Side-chain recognition of a Knr4/Smi1-like protein by an antibody Fv

The target is a Knr4/Smi1-like domain-containing protein from Bacillota: MADFKFINNGENKIYNLSEEEILKAEDRMGIRFPDDLRQLYLEVGYGFIKEPSNNAINRIMGPGTVANVKLREGVFEFDPDLDELDEEDKLIFFEVNEGIYISLDLKLPNNPVFYFDTQIADSLEDFLKKFINDNEYYIDLE

The starting Fv, numbered sequentially along VH and along VL, is: VH: EVQLVESGGGLVKPGGSLKLSCAASGFTFALYDMSWVRQTPEKRLEWVAMINNEEGHTYYPDSVKGRFTISRDNAKNTLYLQMSSLRSEDTAMYYCAREGLSHSLDYWGQGTLVTVSS VL: DIQMTQSPASQSASLGESVTITCLASQTIGSWLAWYQQKPGKSPQLLIYAASSLADGVPSRFSGSGSGTKFSFKISSLQAEDFVSYYCQQIGSSHSTFGGGTKLEIK

Structure prediction before any mutation:
Amino acid sequence: MADFKFINNGENKIYNLSEEEILKAEDRMGIRFPDDLRQLYLEVGYGFIKEPSNNAINRIMGPGTVANVKLREGVFEFDPDLDELDEEDKLIFFEVNEGIYISLDLKLPNNPVFYFDTQIADSLEDFLKKFINDNEYYIDLE
Amino acid sequence: EVQLVESGGGLVKPGGSLKLSCAASGFTFALYDMSWVRQTPEKRLEWVAMINNEEGHTYYPDSVKGRFTISRDNAKNTLYLQMSSLRSEDTAMYYCAREGLSHSLDYWGQGTLVTVSS
Amino acid sequence: DIQMTQSPASQSASLGESVTITCLASQTIGSWLAWYQQKPGKSPQLLIYAASSLADGVPSRFSGSGSGTKFSFKISSLQAEDFVSYYCQQIGSSHSTFGGGTKLEIK
Repeated sequence: MADFKFINNGENKIYNLSEEEILKAEDRMGIRFPDDLRQLYLEVGYGFIKEPSNNAINRIMGPGTVANVKLREGVFEFDPDLDELDEEDKLIFFEVNEGIYISLDLKLPNNPVFYFDTQIADSLEDFLKKFINDNEYYIDLE
Repeated sequence: EVQLVESGGGLVKPGGSLKLSCAASGFTFALYDMSWVRQTPEKRLEWVAMINNEEGHTYYPDSVKGRFTISRDNAKNTLYLQMSSLRSEDTAMYYCAREGLSHSLDYWGQGTLVTVSS
Repeated sequence: DIQMTQSPASQSASLGESVTITCLASQTIGSWLAWYQQKPGKSPQLLIYAASSLADGVPSRFSGSGSGTKFSFKISSLQAEDFVSYYCQQIGSSHSTFGGGTKLEIK
């Protein structure tokens, strides 16, 4: 079972969630969140990982934002960066910078984490530990 | 240029209600989290509400929770603060503020004065 | 909620001197701290974000430092326009809080 408590280390900007907010997003999308992402939302919430510089966003998207991205709604309705992405069997949940998205695979065991076509972590927990340690670790894995 | 213009302040008796508005221009309003911050006559700054851009989640300190409601209309580029059950300690200048990418309040309006007195 | 203790509440200084203002957080907030300047009759203006990063257009005589629970804000070579009020704000949680403020007065 994953453990996300390390995210509440005083360095990250975190917003709490209710289960109702998660359920609303699942209903909108017509799918359930992967178990680990649902666990992250309930244990911790969503928000921004350390690096509040003007060069990085580093956002764990909230459930409503994930649904907006999947459905191309809200600010994502006319996003050209999303128009070029193939996210079949993946769920975008994290934004490093404008136009740079990270996703969970929906079909493979443990929902490995991808940057475009490159697997960058074996699980959500593995990704977040690596990313908090080095926000750029994913860039040179190809 | 980024502009935030508050309106709706005034004199109100204790127990009364007011609705503040903040008109936003010069930026894509829907991309930003927004806050209300008040400044008391003693010059203390107090955050009183925040609303997320996409999630619509709202946050309040205990001092106003249950009495104030923040909302936004992204189609109208407008932020609102519905205040009810007003008390004398709610007397303050109320500012609309944008939460920038650094998560600091990078632009503030000029404020609207709310006075709660008998 | 995270409490912010800002000191001093007021400070007198002369032109050309340096001053330091301190904010203490009741628990760690990493570097999620901002500093604001407020001139009389005006709204606050952001000076420093992320504890130490200068906002655009802010003169280099302003600086910030610290992480965790203790933060400092320094003005070097005080100018006449600097004798106004300053506030810190923790922004590390959804329940943001401000320090009590510091009024800087000319001797």

All structures and binding effects described here are computed rather than measured.

Upon VH Asn53Pro + VL Ser31Asp, the complex is predicted to form far less readily, and the starting design remains the baseline. VH Asn53, in CDR-H2, has no stable contact, and VL Ser31, in CDR-L1, only grazes the target's Glu11. The variant cannot be placed reliably on the target. Proline may distort its loop, or aspartate may repel Glu11.

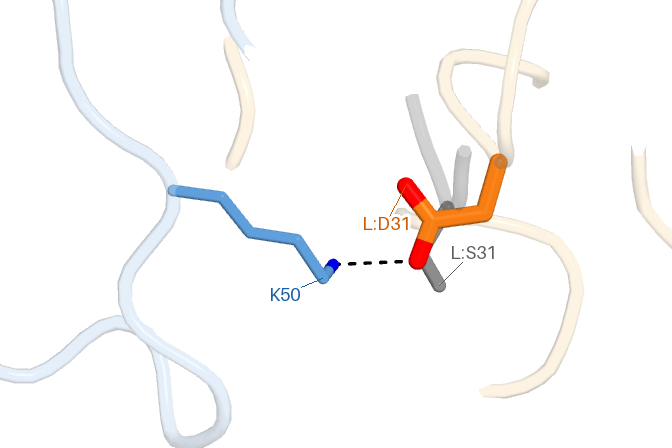
VL Ser31Asp is shown with the target's Lys50, the old side chain in gray, the new in orange and the target in blue. Throughout, dashed lines are the polar contacts of just the one model drawn; some don't hold up in repeat predictions, and the text doesn't count them.

With VH Glu55Asp + VH Glu99Ile in place, the binder is predicted to fall far below the baseline, and its binding mode is uncertain. VH Glu55 normally hydrogen-bonds to the target's backbone at Gly62, Gly64 and Thr65, and to the Thr65 side chain. Aspartate keeps the charge but may be too short to reach. Isoleucine, meanwhile, cannot reproduce the salt bridge from VH Glu99, in CDR-H3, to the target's Lys13.

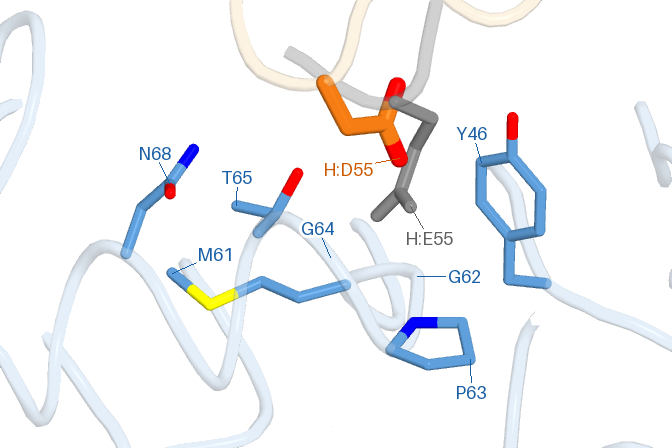
VH Glu55Asp is shown with the target's Tyr46, Gly62, Gly64 and Thr65.

Under VH Ala30Asp + VL Ile91Phe, the modelled interface becomes far weaker, with no dependable pose. VH Ala30, in CDR-H1, makes no lasting contact, while VL Ile91, in CDR-L3, hydrogen-bonds through its backbone to the target's Lys13. Phenylalanine has the same backbone atoms, so the contacts offer no direct explanation, although its bulk could shift the loop.

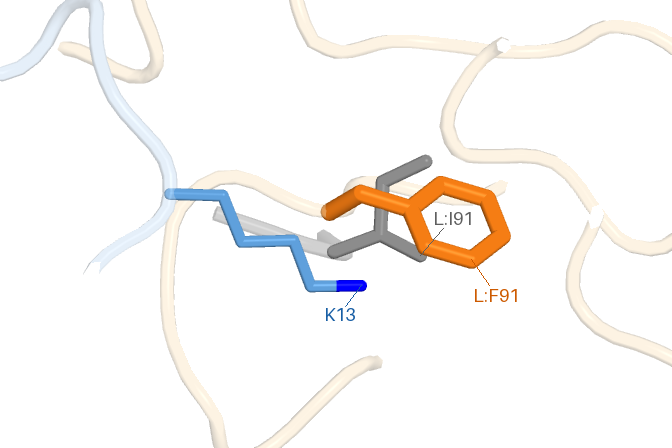
VL Ile91Phe is shown with the target's Lys13.

Upon VH Leu31Ile + VH Glu99Tyr, the complex is expected to form less readily, and its geometry is unresolved. In the baseline, VH Leu31 rests against the target's Val75. Isoleucine is similarly hydrophobic but branches closer to the backbone, while tyrosine removes the charge that pairs with the target's Lys13. Either change could account for the decline.

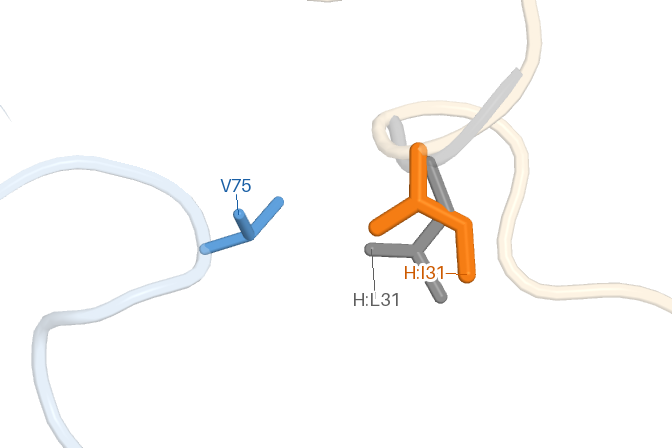
VH Leu31Ile, laid onto the baseline pose, is shown with the target's Val75.

With VH Leu31Ile + VL Ser94Tyr in place, the binder is predicted to underperform the baseline by a wide margin and finds no settled position. The small VL Ser94 lies against the target's Tyr15, where another aromatic ring may lack room. VH Leu31Ile, beside the target's Val75, recurs here but is never tested alone, so its share is unknown.

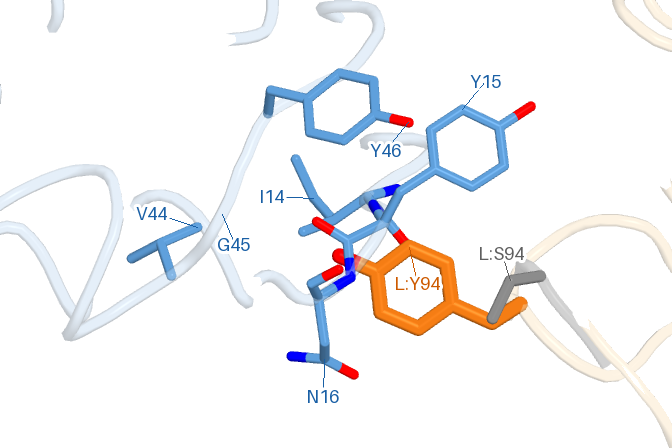
VL Ser94Tyr, laid onto the baseline pose, is shown with the target's Ile14, Tyr15, Asn16 and Tyr46.

Under VH Glu54His + VL Gly30Asn, the computed interface becomes much weaker, leaving the pose in doubt. In the baseline, VH Glu54 touches the target's Thr65 and hydrogen-bonds to its Asn68, and VL Gly30 bonds backbone to backbone with the target's Gly10. Histidine may fit poorly, or that close approach of main chains may depend on glycine's lack of a side chain.

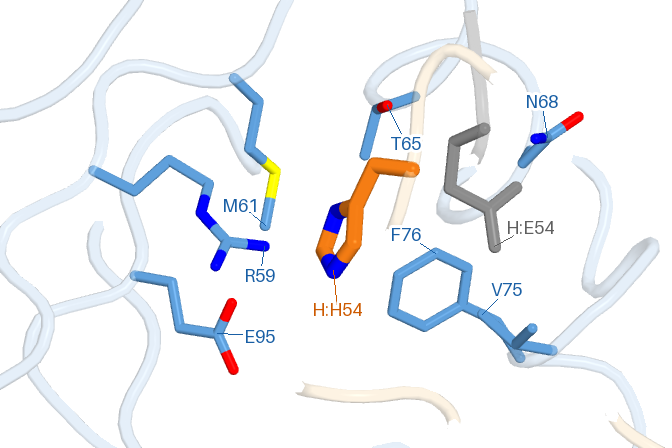
VH Glu54His is shown with the target's Arg59, Thr65, Asn68 and Val75.

Upon VH Tyr32Ser + VH Glu54Ile, the complex is predicted to form more readily, and this variant becomes the baseline. VH Ile54 gives up the hydrogen bond to the target's Asn68 but stays against Thr65, whose methyl group plausibly suits a nonpolar neighbor. Neither residue at VH position 32 has a lasting contact. Elsewhere, VH Ser102 and VL Ser31 now meet the target's Pro52, with Ser102 also hydrogen-bonding to its backbone. This suggests a small resettling of the Fv, which either edit could cause.

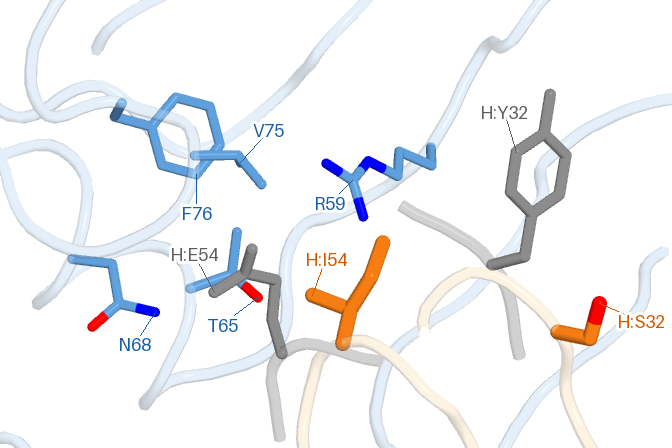
VH Glu54Ile and VH Tyr32Ser are shown with the target's Arg59, Thr65, Asn68, Val75 and Phe76.

With VH Met50Tyr + VL Trp32Leu in place, the binder is expected to trail the new baseline badly, and no reliable complex emerges. VL Trp32 ordinarily spreads across the target's Asn12, Lys13, Lys50 and Pro52 and hydrogen-bonds to the Glu11 backbone. Leucine offers less surface and no side-chain donor. Tyrosine may also be too rigid to replace the flexible VH Met50 against the target's Tyr15.

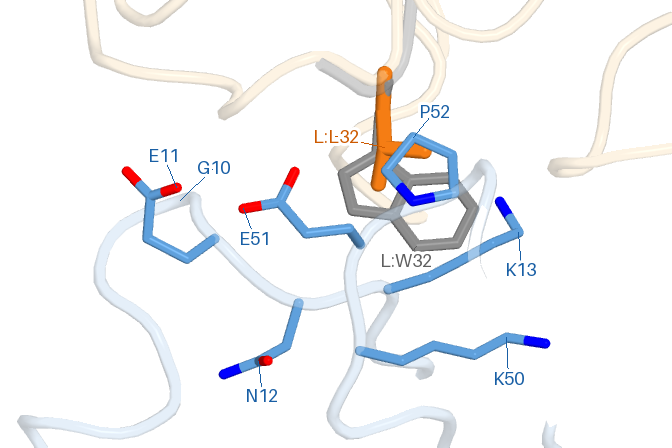
VL Trp32Leu, laid onto the baseline pose, is shown with the target's Glu11, Asn12, Lys13, Lys50 and Pro52.

Under VH Tyr59Lys + VL Ser31Gly, the predicted interface becomes far weaker and the binding mode unclear. VH Tyr59, in CDR-H2, lies against the target's Tyr15 and Asn16 and hydrogen-bonds to Tyr46 and the Asn16 backbone. Lysine can donate hydrogen bonds but has no flat ring. Glycine also removes the VL side chain next to the target's Pro52, so both sites probably lose packing.

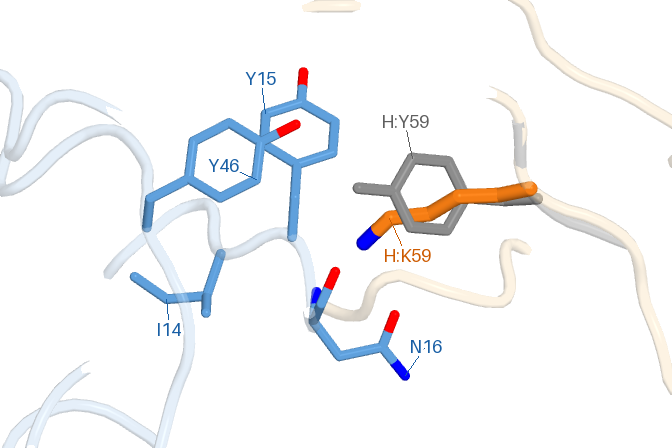
VH Tyr59Lys, laid onto the baseline pose, is shown with the target's Ile14, Tyr15, Asn16 and Tyr46.

Upon VH Glu55His + VH His103Glu, the complex is predicted to form much less readily, without a trustworthy pose. The exchange preserves overall charge but relocates it. Histidine is unlikely to match the carboxylate of VH Glu55 along the target's Gly62 to Thr65 backbone. In CDR-H3, glutamate might attract the target's Lys13, but it lacks the ring that VH His103 sets against Lys13 and Phe48.

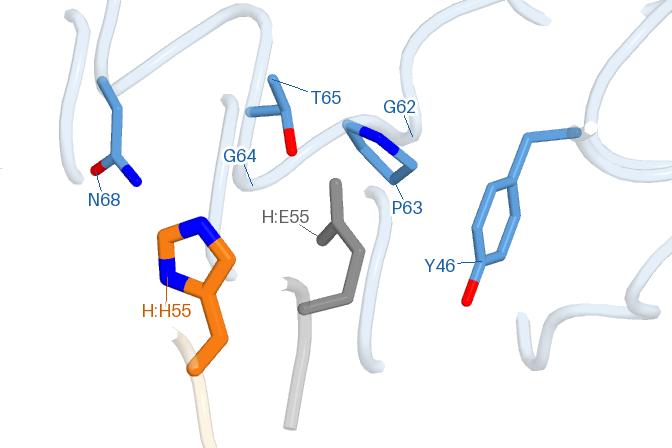
VH Glu55His, laid onto the baseline pose, is shown with the target's Tyr46, Gly62, Gly64 and Thr65.

With VH Ile54Tyr + VH Tyr59Trp in place, the binder is predicted to underperform the baseline. VH Tyr54 covers more than isoleucine, reaching the target's Arg59, Val75 and Phe76 as well as Thr65, and hydrogen-bonding to Arg59. VH Trp59, however, keeps only the contact with the target's Tyr15, losing the bonds to Asn16 and Tyr46. VH Glu55 also lets go of the target's Gly64 backbone, and VH Ser102 leaves Pro52. The added surface apparently does not repay these losses.

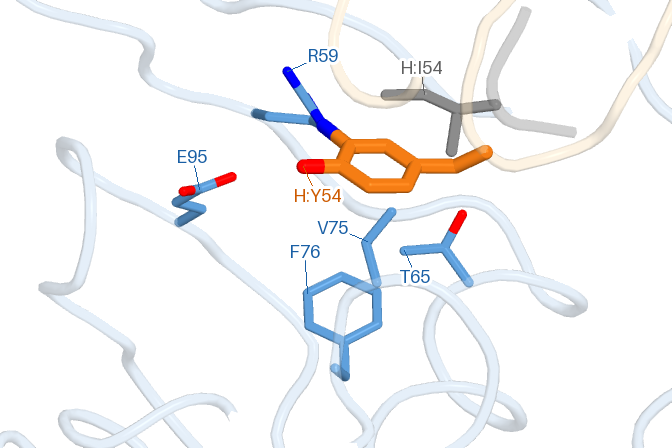
VH Ile54Tyr is shown with the target's Arg59, Thr65, Val75 and Phe76.

Under VL Gly30Asn + VL Ser93Val, the modelled interface becomes far weaker, and the Fv's placement is uncertain. VL Ser93, in CDR-L3, only brushes the target's Lys13 and Ile14, though a branched valine could crowd that strand. A second large decline involving VL Gly30Asn suggests, without proving, that glycine matters opposite the target's Gly10.

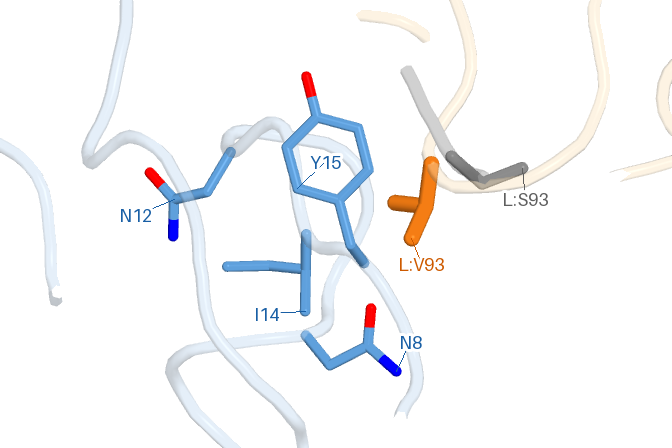
VL Ser93Val is shown with the target's Asn8, Asn12, Ile14 and Tyr15.

Upon VH Tyr59Arg + VL Ser94Thr, the complex is expected to form far less readily and has no well-defined structure. Both original residues touch the target's Tyr15. Arginine is planar at its tip but longer than tyrosine and charged, so it may miss the hydrogen bonds to the target's Asn16 and Tyr46. Threonine adds a branch that may be awkward beside Tyr15.

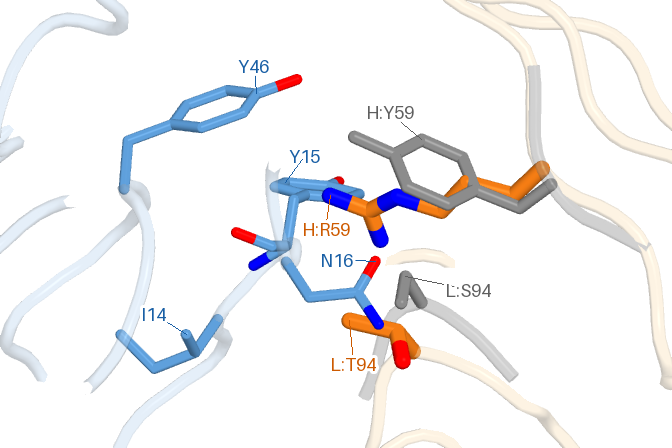
VH Tyr59Arg and VL Ser94Thr, laid onto the baseline pose, are shown with the target's Ile14, Tyr15, Asn16 and Tyr46.

With VH Asn53Phe + VL Ser94Asp in place, the binder is predicted to outperform the baseline by a wide margin, and replaces it. VL Asp94 retains serine's contact with the target's Tyr15 and adds hydrogen bonds to the backbone and side chain of Asn16. The neighboring VL Ser93 gains a backbone hydrogen bond to the target's Lys13. VH Phe53, like asparagine, has no stable contact. The new bonds point to aspartate, a compact acceptor, as the likelier cause, though an indirect effect of phenylalanine is possible.

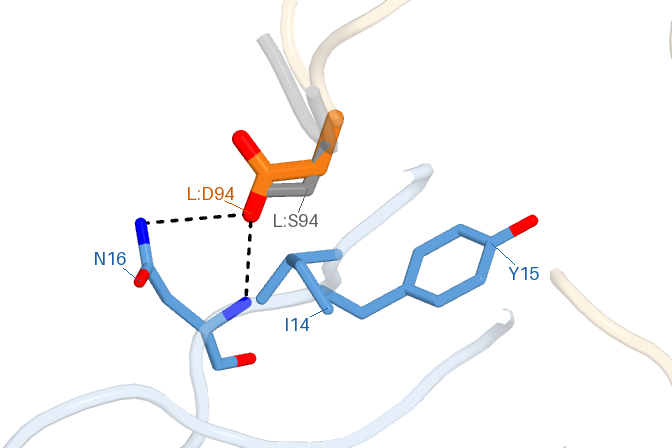
VL Ser94Asp is shown with the target's Ile14, Tyr15 and Asn16.

Under VH Asn52Gly + VH Tyr59Asn, the predicted interface becomes far weaker, with no credible pose, so the baseline stands. Both original CDR-H2 residues hydrogen-bond to the target's Tyr46. Glycine has no side chain to do so, and asparagine is probably too short to replace tyrosine there or to cover the target's Tyr15.

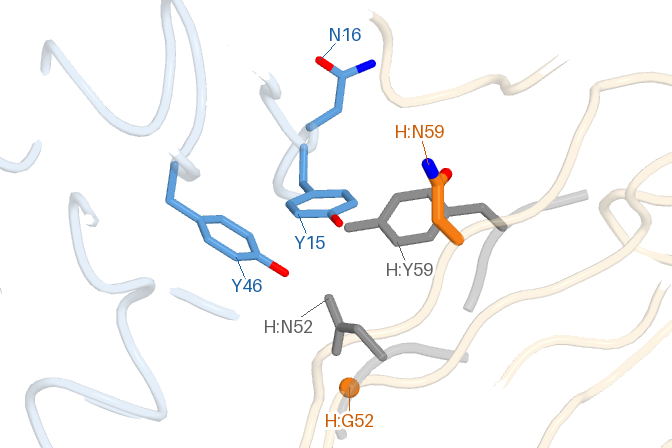
VH Tyr59Asn and VH Asn52Gly are shown with the target's Tyr15, Asn16 and Tyr46.

The best design overall carries VH Tyr32Ser + VH Asn53Phe + VH Glu54Ile + VL Ser94Asp. Its modelled interface is well defined, and it is predicted to bind far better than the start: VH: EVQLVESGGGLVKPGGSLKLSCAASGFTFALSDMSWVRQTPEKRLEWVAMINFIEGHTYYPDSVKGRFTISRDNAKNTLYLQMSSLRSEDTAMYYCAREGLSHSLDYWGQGTLVTVSS VL: DIQMTQSPASQSASLGESVTITCLASQTIGSWLAWYQQKPGKSPQLLIYAASSLADGVPSRFSGSGSGTKFSFKISSLQAEDFVSYYCQQIGSDHSTFGGGTKLEIK

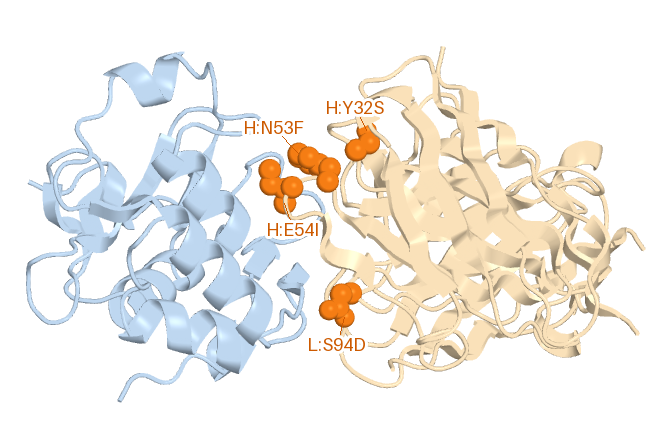
The final complex is shown with the target in pale blue, the binder in pale orange and the changed side chains as orange spheres.

Because the edits come in pairs, single-position preferences are inferences. Around the target's Tyr15, Asn16 and Tyr46, the predictions favor aspartate at VL 94 and a ring with a hydroxyl at VH Tyr59, supported by VH Met50, Asn52 and His57. They favor the long carboxylate of VH Glu55 against the target's Gly62 to Thr65 backbone, with a moderately sized hydrophobe, VH Ile54, beside Arg59 and Thr65.

Across the target's Gly10 to Lys13, Phe48 and Pro52, the predictions favor the rings of VL Trp32 and VH His103, small residues at VL Gly30, VL Ser31 and VH Ser102, and backbone hydrogen bonds from VL Ile91 and Ser93. They disfavor variants that replace VH Tyr59 or Glu55, put rings at VH 54, or bring branching or aromatic bulk to VL 94. Variants replacing VH Glu99 also fare poorly, although its salt bridge is not among the final contacts. Overall, the predictions favor adding well-placed hydrogen bonds while preserving the existing network around the target's Tyr15 and Tyr46.